A minibinder against a Halomonas DUF2622 protein

An arginine in a loop, just past a helix that ends in two alanines and a lysine, marks this site on a DUF2622 domain-containing protein from Halomonas. All structures and binding outcomes described here are computed, and none comes from an assay.

Target sequence: MDKFIIRVVLHSADSENYERLHELMAAKRYSRQIEDVSGQIYQLPDAEYYAEKTLSAESVREEVRKLADSVVPGSFVLVTKADDISWYLQPI

Starting minibinder, 84 residues: SNMTKKEAMEQIIKELKEILANGGKIKSVGQSEFKYPHADDASQDAMDKIADYIIDRDEGKLTNKEFAEKAQEALKELEEKIKQ

Here is the predicted structure of the unmutated complex.
Amino acid sequence: MDKFIIRVVLHSADSENYERLHELMAAKRYSRQIEDVSGQIYQLPDAEYYAEKTLSAESVREEVRKLADSVVPGSFVLVTKADDISWYLQPI
Amino acid sequence: SNMTKKEAMEQIIKELKEILANGGKIKSVGQSEFKYPHADDASQDAMDKIADYIIDRDEGKLTNKEFAEKAQEALKELEEKIKQ
């Protein structure tokens, strides 16, 4: 199980496009939130997602690219396989 | 807590059956992820498959009949893993 941070930019998108993206991403287990070791949940920055997958970064990128492309064609996706993640974010 | 893997899987099967009975909406699958953040691998696989089938149906890649057959097969597969 590997940890990933994903950033998605929908080209020329409106708020409904991003809402649809969030729905598709959530259904595929890409979260807009991140949890620390104590169980506290934090809000990720806009356009960023967290996932734990048994996939390569390339496979995660392709899965996310297809989801984003279904909302707005030609969207950009960056996937980082994280060794360690540290943040200062809004707790929920 | 001592909720068994089997008990957690049974709860997820019930949730998936409810989602399918209510029209198989992709938003409902996403909402169920918040209820089961630590689901076992078999349960995660079944949820991922059903999400994929919902997306394919909504894009016109599967008919309603093909969707129903694939979703039920994924659900049966998970049910069989509980019996092992």

From its second helix, the binder rests I26 and V29 on target A27, K27 on target E23, and E33 on that arginine, R29. From its third, Q44 meets target R29, A51 target A27 and I55 target L24. Target K28 forms a backbone hydrogen bond with binder D48 and a salt bridge with binder D52. All mutations are in the binder, and each variant is made from and compared with the reference, the best design so far.

1. The predicted outcome of K27Y, F34T and E59Y is a large loss of binding. In the reference, K27 lies against target E23, F34 has no lasting contact and E59 grazes target S70. The variant cannot be placed reliably on the target. Removing a positive charge beside a glutamate may contribute, but the three effects cannot be separated.

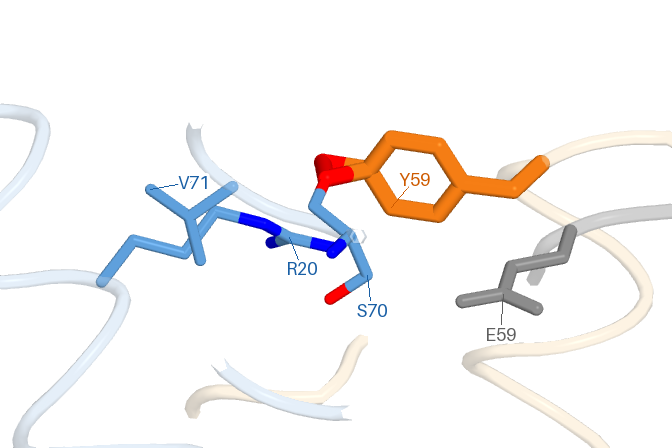
E59Y near target R20, S70 and V71, with the old side chain in gray, the new one in orange and target residues in blue. Only one of the repeated predictions is pictured each time, with dashes for its possible hydrogen bonds; the text follows the consensus of the predictions, so the two can differ.

2. G30E is likely a major setback. G30, in the second helix, skims target A26 and A27, and with glutamate there the binder has no dependable docked position. Glycine probably allows the helices an approach too close for a large, charged side chain.

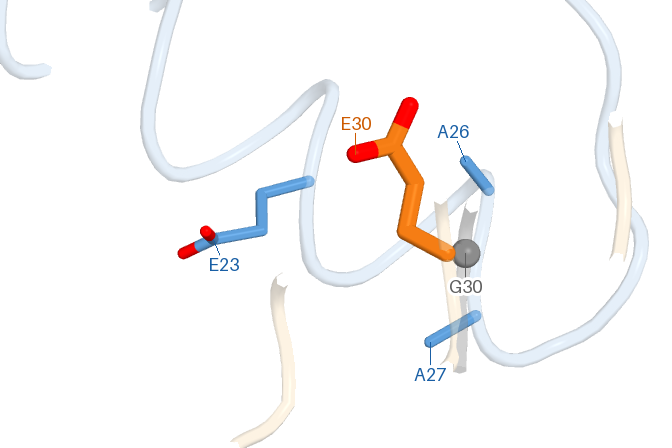
G30E with target E23, A26 and A27.

3. Swap in F34E and the design ends up a stronger predicted binder. The phenylalanine has no lasting partner, whereas the glutamate brushes target H22 and A26, and neighboring binder E33 gains contact with target A27. A polar group may suit this rim of the interface better than an aromatic ring. The variant becomes the reference.

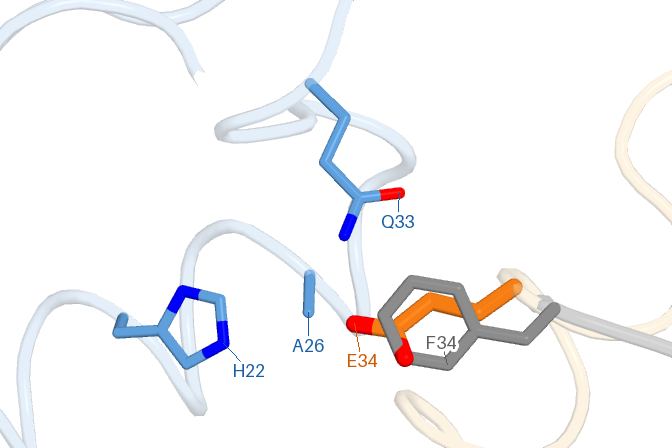
F34E with target H22, A26 and Q33.

4. For the E33N variant, we expect binding to be much stronger than the reference's. Glutamate merely leans on target A27 and R29. Asparagine stays against R29 and hydrogen-bonds to the backbone of target A26 and A27, probably because its amide can donate to carbonyls left free at the helix end, as a carboxylate cannot. Binder H38 also gains a hydrogen bond to target E35, and binder I55 a contact with target K28. E33N is carried forward.

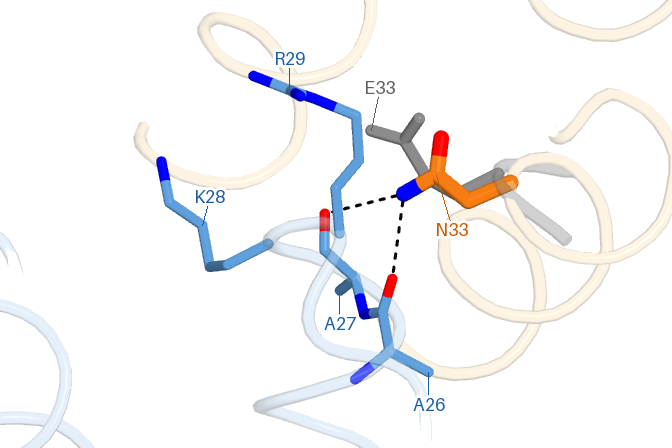
E33N with target A26, A27, K28 and R29.

5. Built from the reference, the variant with G30L, E34S and Q44W is predicted to be much the weaker binder. L30 presses on target A26, S34 loses the glutamate's faint contact there, and W44 lies on target R29 without the glutamine's hydrogen bond. Binder I26 reaches target E23, but binder N33, H38 and A51 lose contacts with target R29, E35 and A27, respectively. Bulk at position 30 may shift the whole interface, though the other mutations could share the blame.

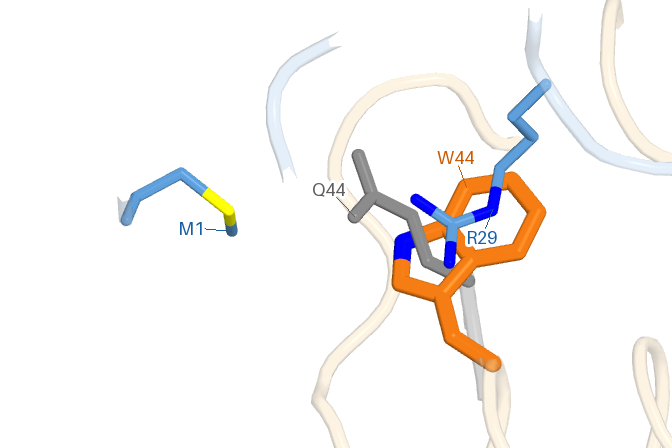
Q44W with target M1 and R29.

6. The computed outcome of I26L, D52P and E59R is a steep loss of binding. In the reference, I26 covers target A27, D52 pairs with target K28 and E59 only brushes target S70. No credible complex emerges for the variant. Proline is a natural suspect, since it removes the charge and tends to break a helix, but it is not tested alone.

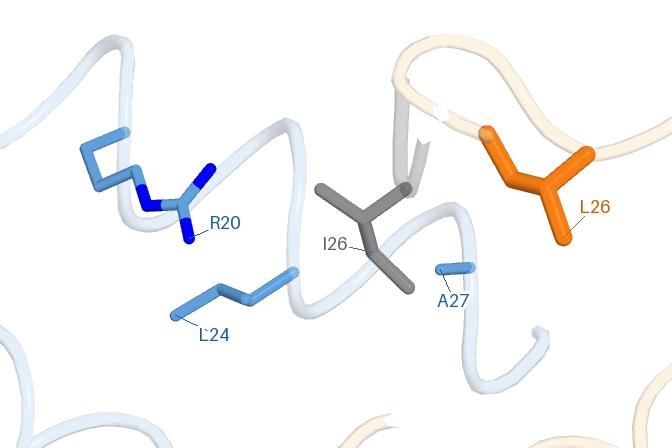
I26L, laid onto the reference's pose, with target R20, L24 and A27.

7. Combining H38F, D41N and I55V is likely a severe setback. Phenylalanine cannot make the loop histidine's hydrogen bond to target E35, and N41 gives up a marginal contact with target M1. Where isoleucine lies against target L24 and K28, the shorter valine scarcely reaches L24. Binder A51 also leaves target A27, and a new salt bridge from binder D58 to target R20 apparently fails to compensate.

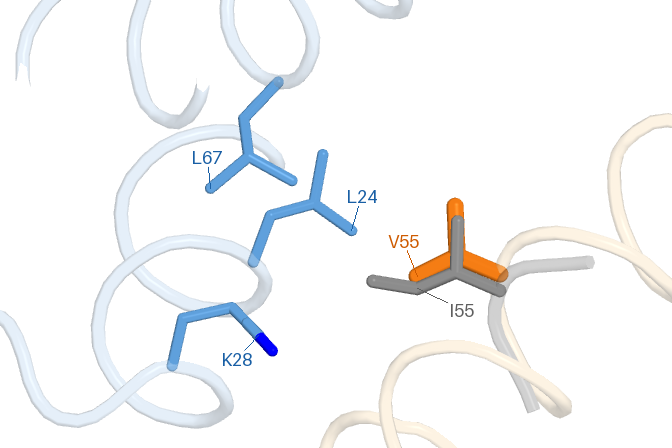
I55V with target L24, K28 and L67.

8. Swap in D48L and the design ends up a far weaker predicted binder. In the reference, this third-helix aspartate holds target K28 through both a backbone hydrogen bond and a salt bridge. The leucine variant finds no reliable placement, plausibly because nothing in this sequence makes up for the lost polar grip.

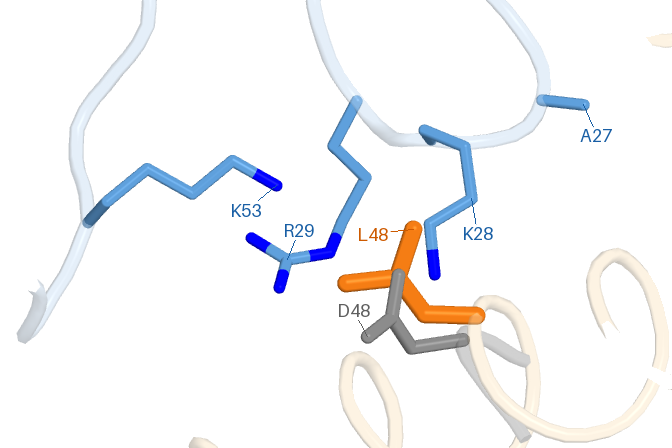
D48L, laid onto the reference's pose, with target A27, K28, R29 and K53.

9. For the I13L variant, we expect binding on par with the reference's. Neither side chain at this first-helix position keeps contact with the target, and exchanging two hydrophobic isomers probably disturbs little. I13 stays.

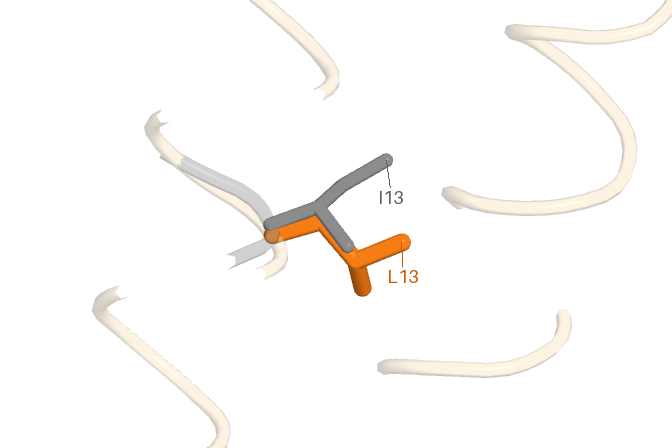
I13L, with no target residue close enough to draw.

10. Built from the reference, the variant with S32L, D48L and F67L is predicted to be the stronger binder. L48 trades the aspartate's polar bonds for packing against target K28 and R29, whose long side chains offer nonpolar stems. Target R29 gains a hydrogen bond with binder N33 and backbone hydrogen bonds with binder Y36 and P37, while binder I55 loses target K28. Binder positions 32 and 67 have no lasting target contact before or after. Since D48L alone fares so poorly, one or both companions presumably help indirectly, perhaps by adjusting the binder's fold. All three mutations enter the reference.

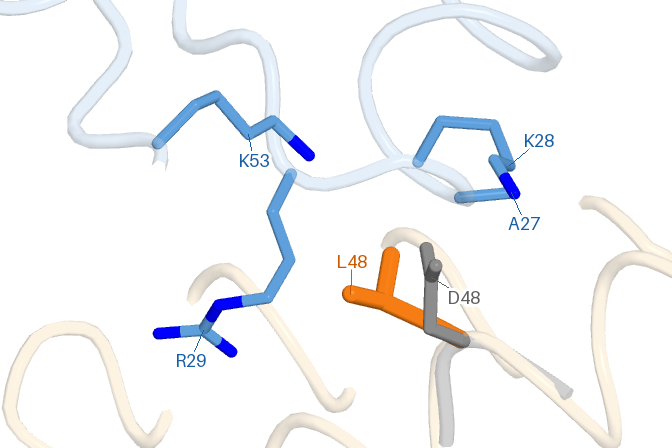
D48L with target A27, K28, R29 and K53.

11. The predicted outcome of K27Q is no real change in binding. Glutamine lies against target E23 as lysine does, although binder I26 loses its contact with target L24. The positive charge therefore seems dispensable in this background. The reference keeps K27.

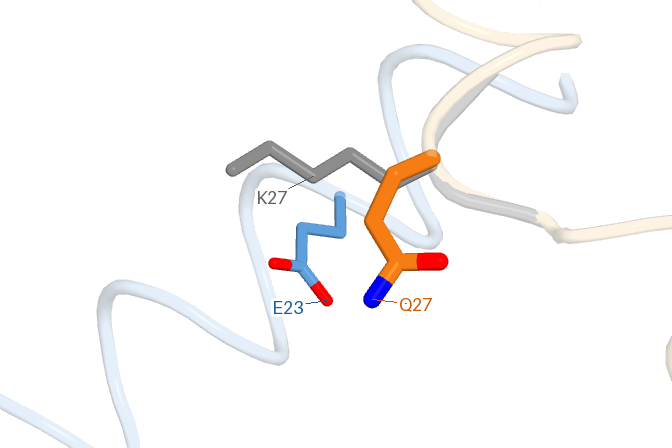
K27Q with target E23.

12. V29L is likely a wash. Valine in the second helix sits against target A27, whereas leucine only grazes it, and binder I26 again slips off target L24. These small losses of packing appear tolerable, and the reference stands.

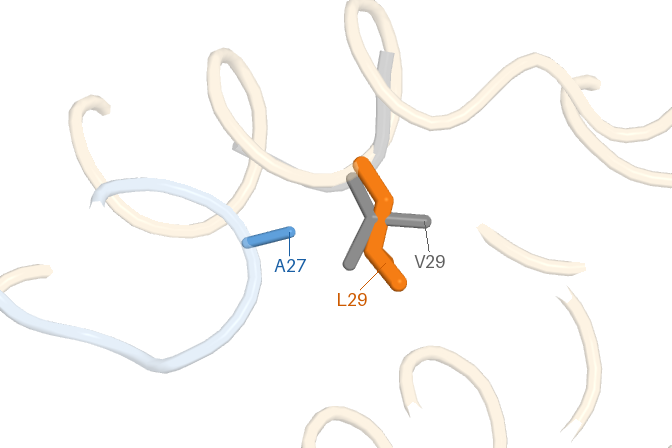
V29L with target A27.

13. Swap in G30D, N33E and Y36D and the modelled binding ends up far weaker, with no trustworthy arrangement of the complex. The mutations replace the glycine beside target A26 and A27, the asparagine bonded to their backbone, and a loop residue with a backbone hydrogen bond to target R29. Crowding and the loss of a hydrogen-bond donor would fit variants 2 and 4, though the share of each mutation is unknown.

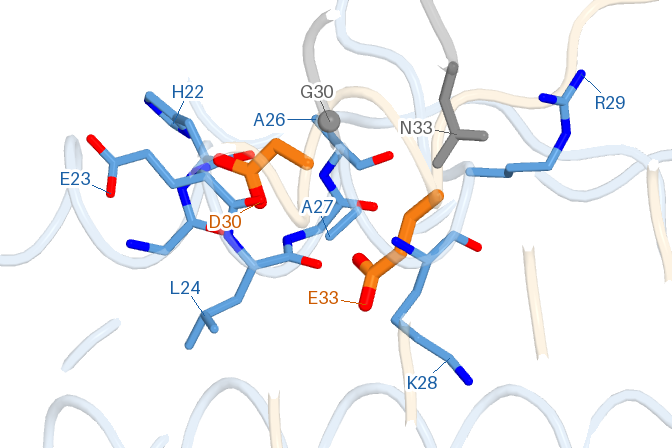
N33E and G30D, laid onto the reference's pose, with target residues L21 through R29.

14. For the N33V variant, we expect weaker binding than the reference's. Valine fits against target A27 and R29 but cannot reproduce the amide's hydrogen bonds. Binder Y36 also loses its backbone bond to target R29, while binder E34 settles onto target A26. As with glutamate at position 33, packing alone seems a poor substitute for bonding to the helix end.

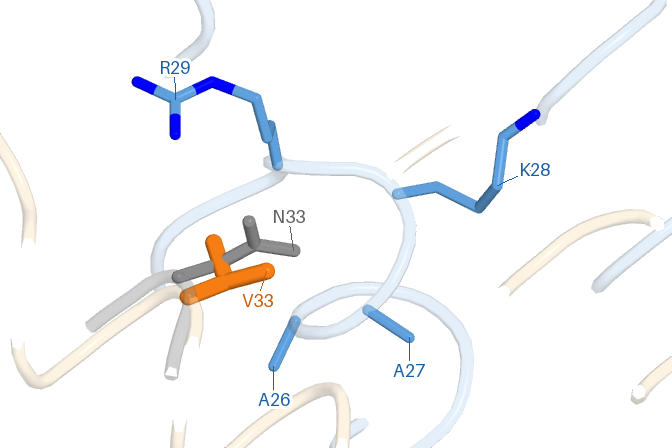
N33V with target A26, A27, K28 and R29.

15. Built from the reference, the L48Q variant is predicted to be the weaker binder. Glutamine keeps the leucine's contacts with target K28 and R29 and adds hydrogen bonds to K28 and the backbone of target A27, so the contacts do not explain the result. The new bonds may not repay the cost of stripping water from the amide.

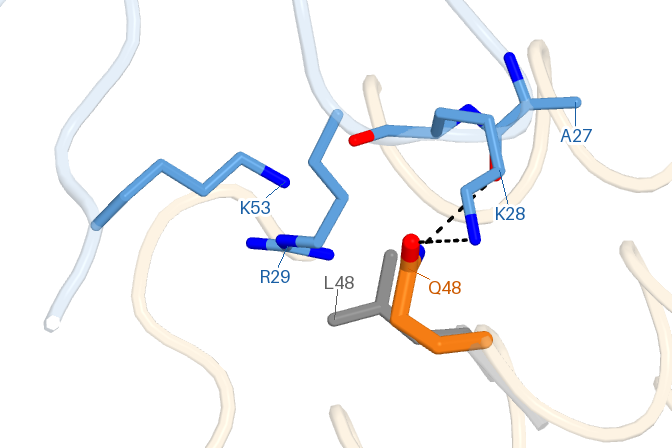
L48Q with target A27, K28, R29 and K53.

16. The computed outcome of K27Y, P37L and D52L is a large loss of binding. In the reference, K27 meets target E23, P37 has a backbone hydrogen bond with target R29, and D52 forms the salt bridge to target K28. The variant's position on the target is too uncertain to read. A looser loop and a missing charge pair are plausible causes, and the tyrosine cannot be excluded.

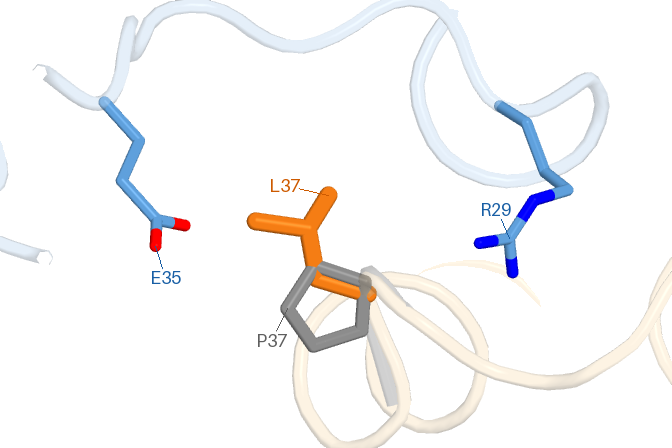
P37L, laid onto the reference's pose, with target R29 and E35.

17. E34Q is likely a wash. Glutamate and glutamine both make only glancing contact with target A26, which suggests that the benefit of F34E owes little to negative charge. E34 is retained.

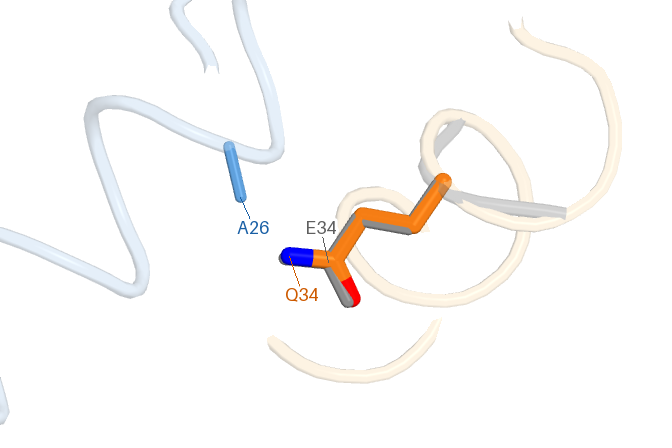
E34Q with target A26.

The best design overall is variant 10, which carries S32L, E33N, F34E, D48L and F67L. It is predicted to bind far better than the start, and its interface is modelled with confidence.

Final sequence: SNMTKKEAMEQIIKELKEILANGGKIKSVGQLNEKYPHADDASQDAMLKIADYIIDRDEGKLTNKELAEKAQEALKELEEKIKQ

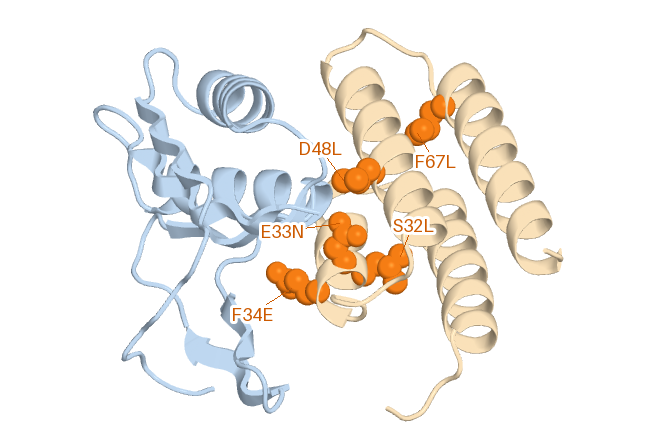
The final complex, with the target in pale blue, the binder in pale orange and the side chains that differ from the start as orange spheres.

The predictions favor a binder that closes around the target's helix end, from A26 to R29. The clearest preference is for asparagine at binder position 33, where a short amide bonds to the target backbone and R29. Position 30 appears to need glycine for a close approach, and position 34 does well with a polar residue, charged or not. Leucine at 48 outperforms glutamine against target K28 and R29, but it is favored over aspartate only in the company of S32L and F67L.

Around this center, the favored design keeps nonpolar I26, V29, A51 and I55 over target L24 and A27, an acidic D52 for target K28, H38 for target E35, and the Y36 and P37 loop beside target R29. Most of these are supported only by contacts or combined mutations. The predictions argue against bulk or charge at binder position 30, side chains that cannot donate a hydrogen bond at 33, and D48L on its own, and they counsel caution in disturbing the loop, removing the salt bridge at 52 or shortening the side chain at 55.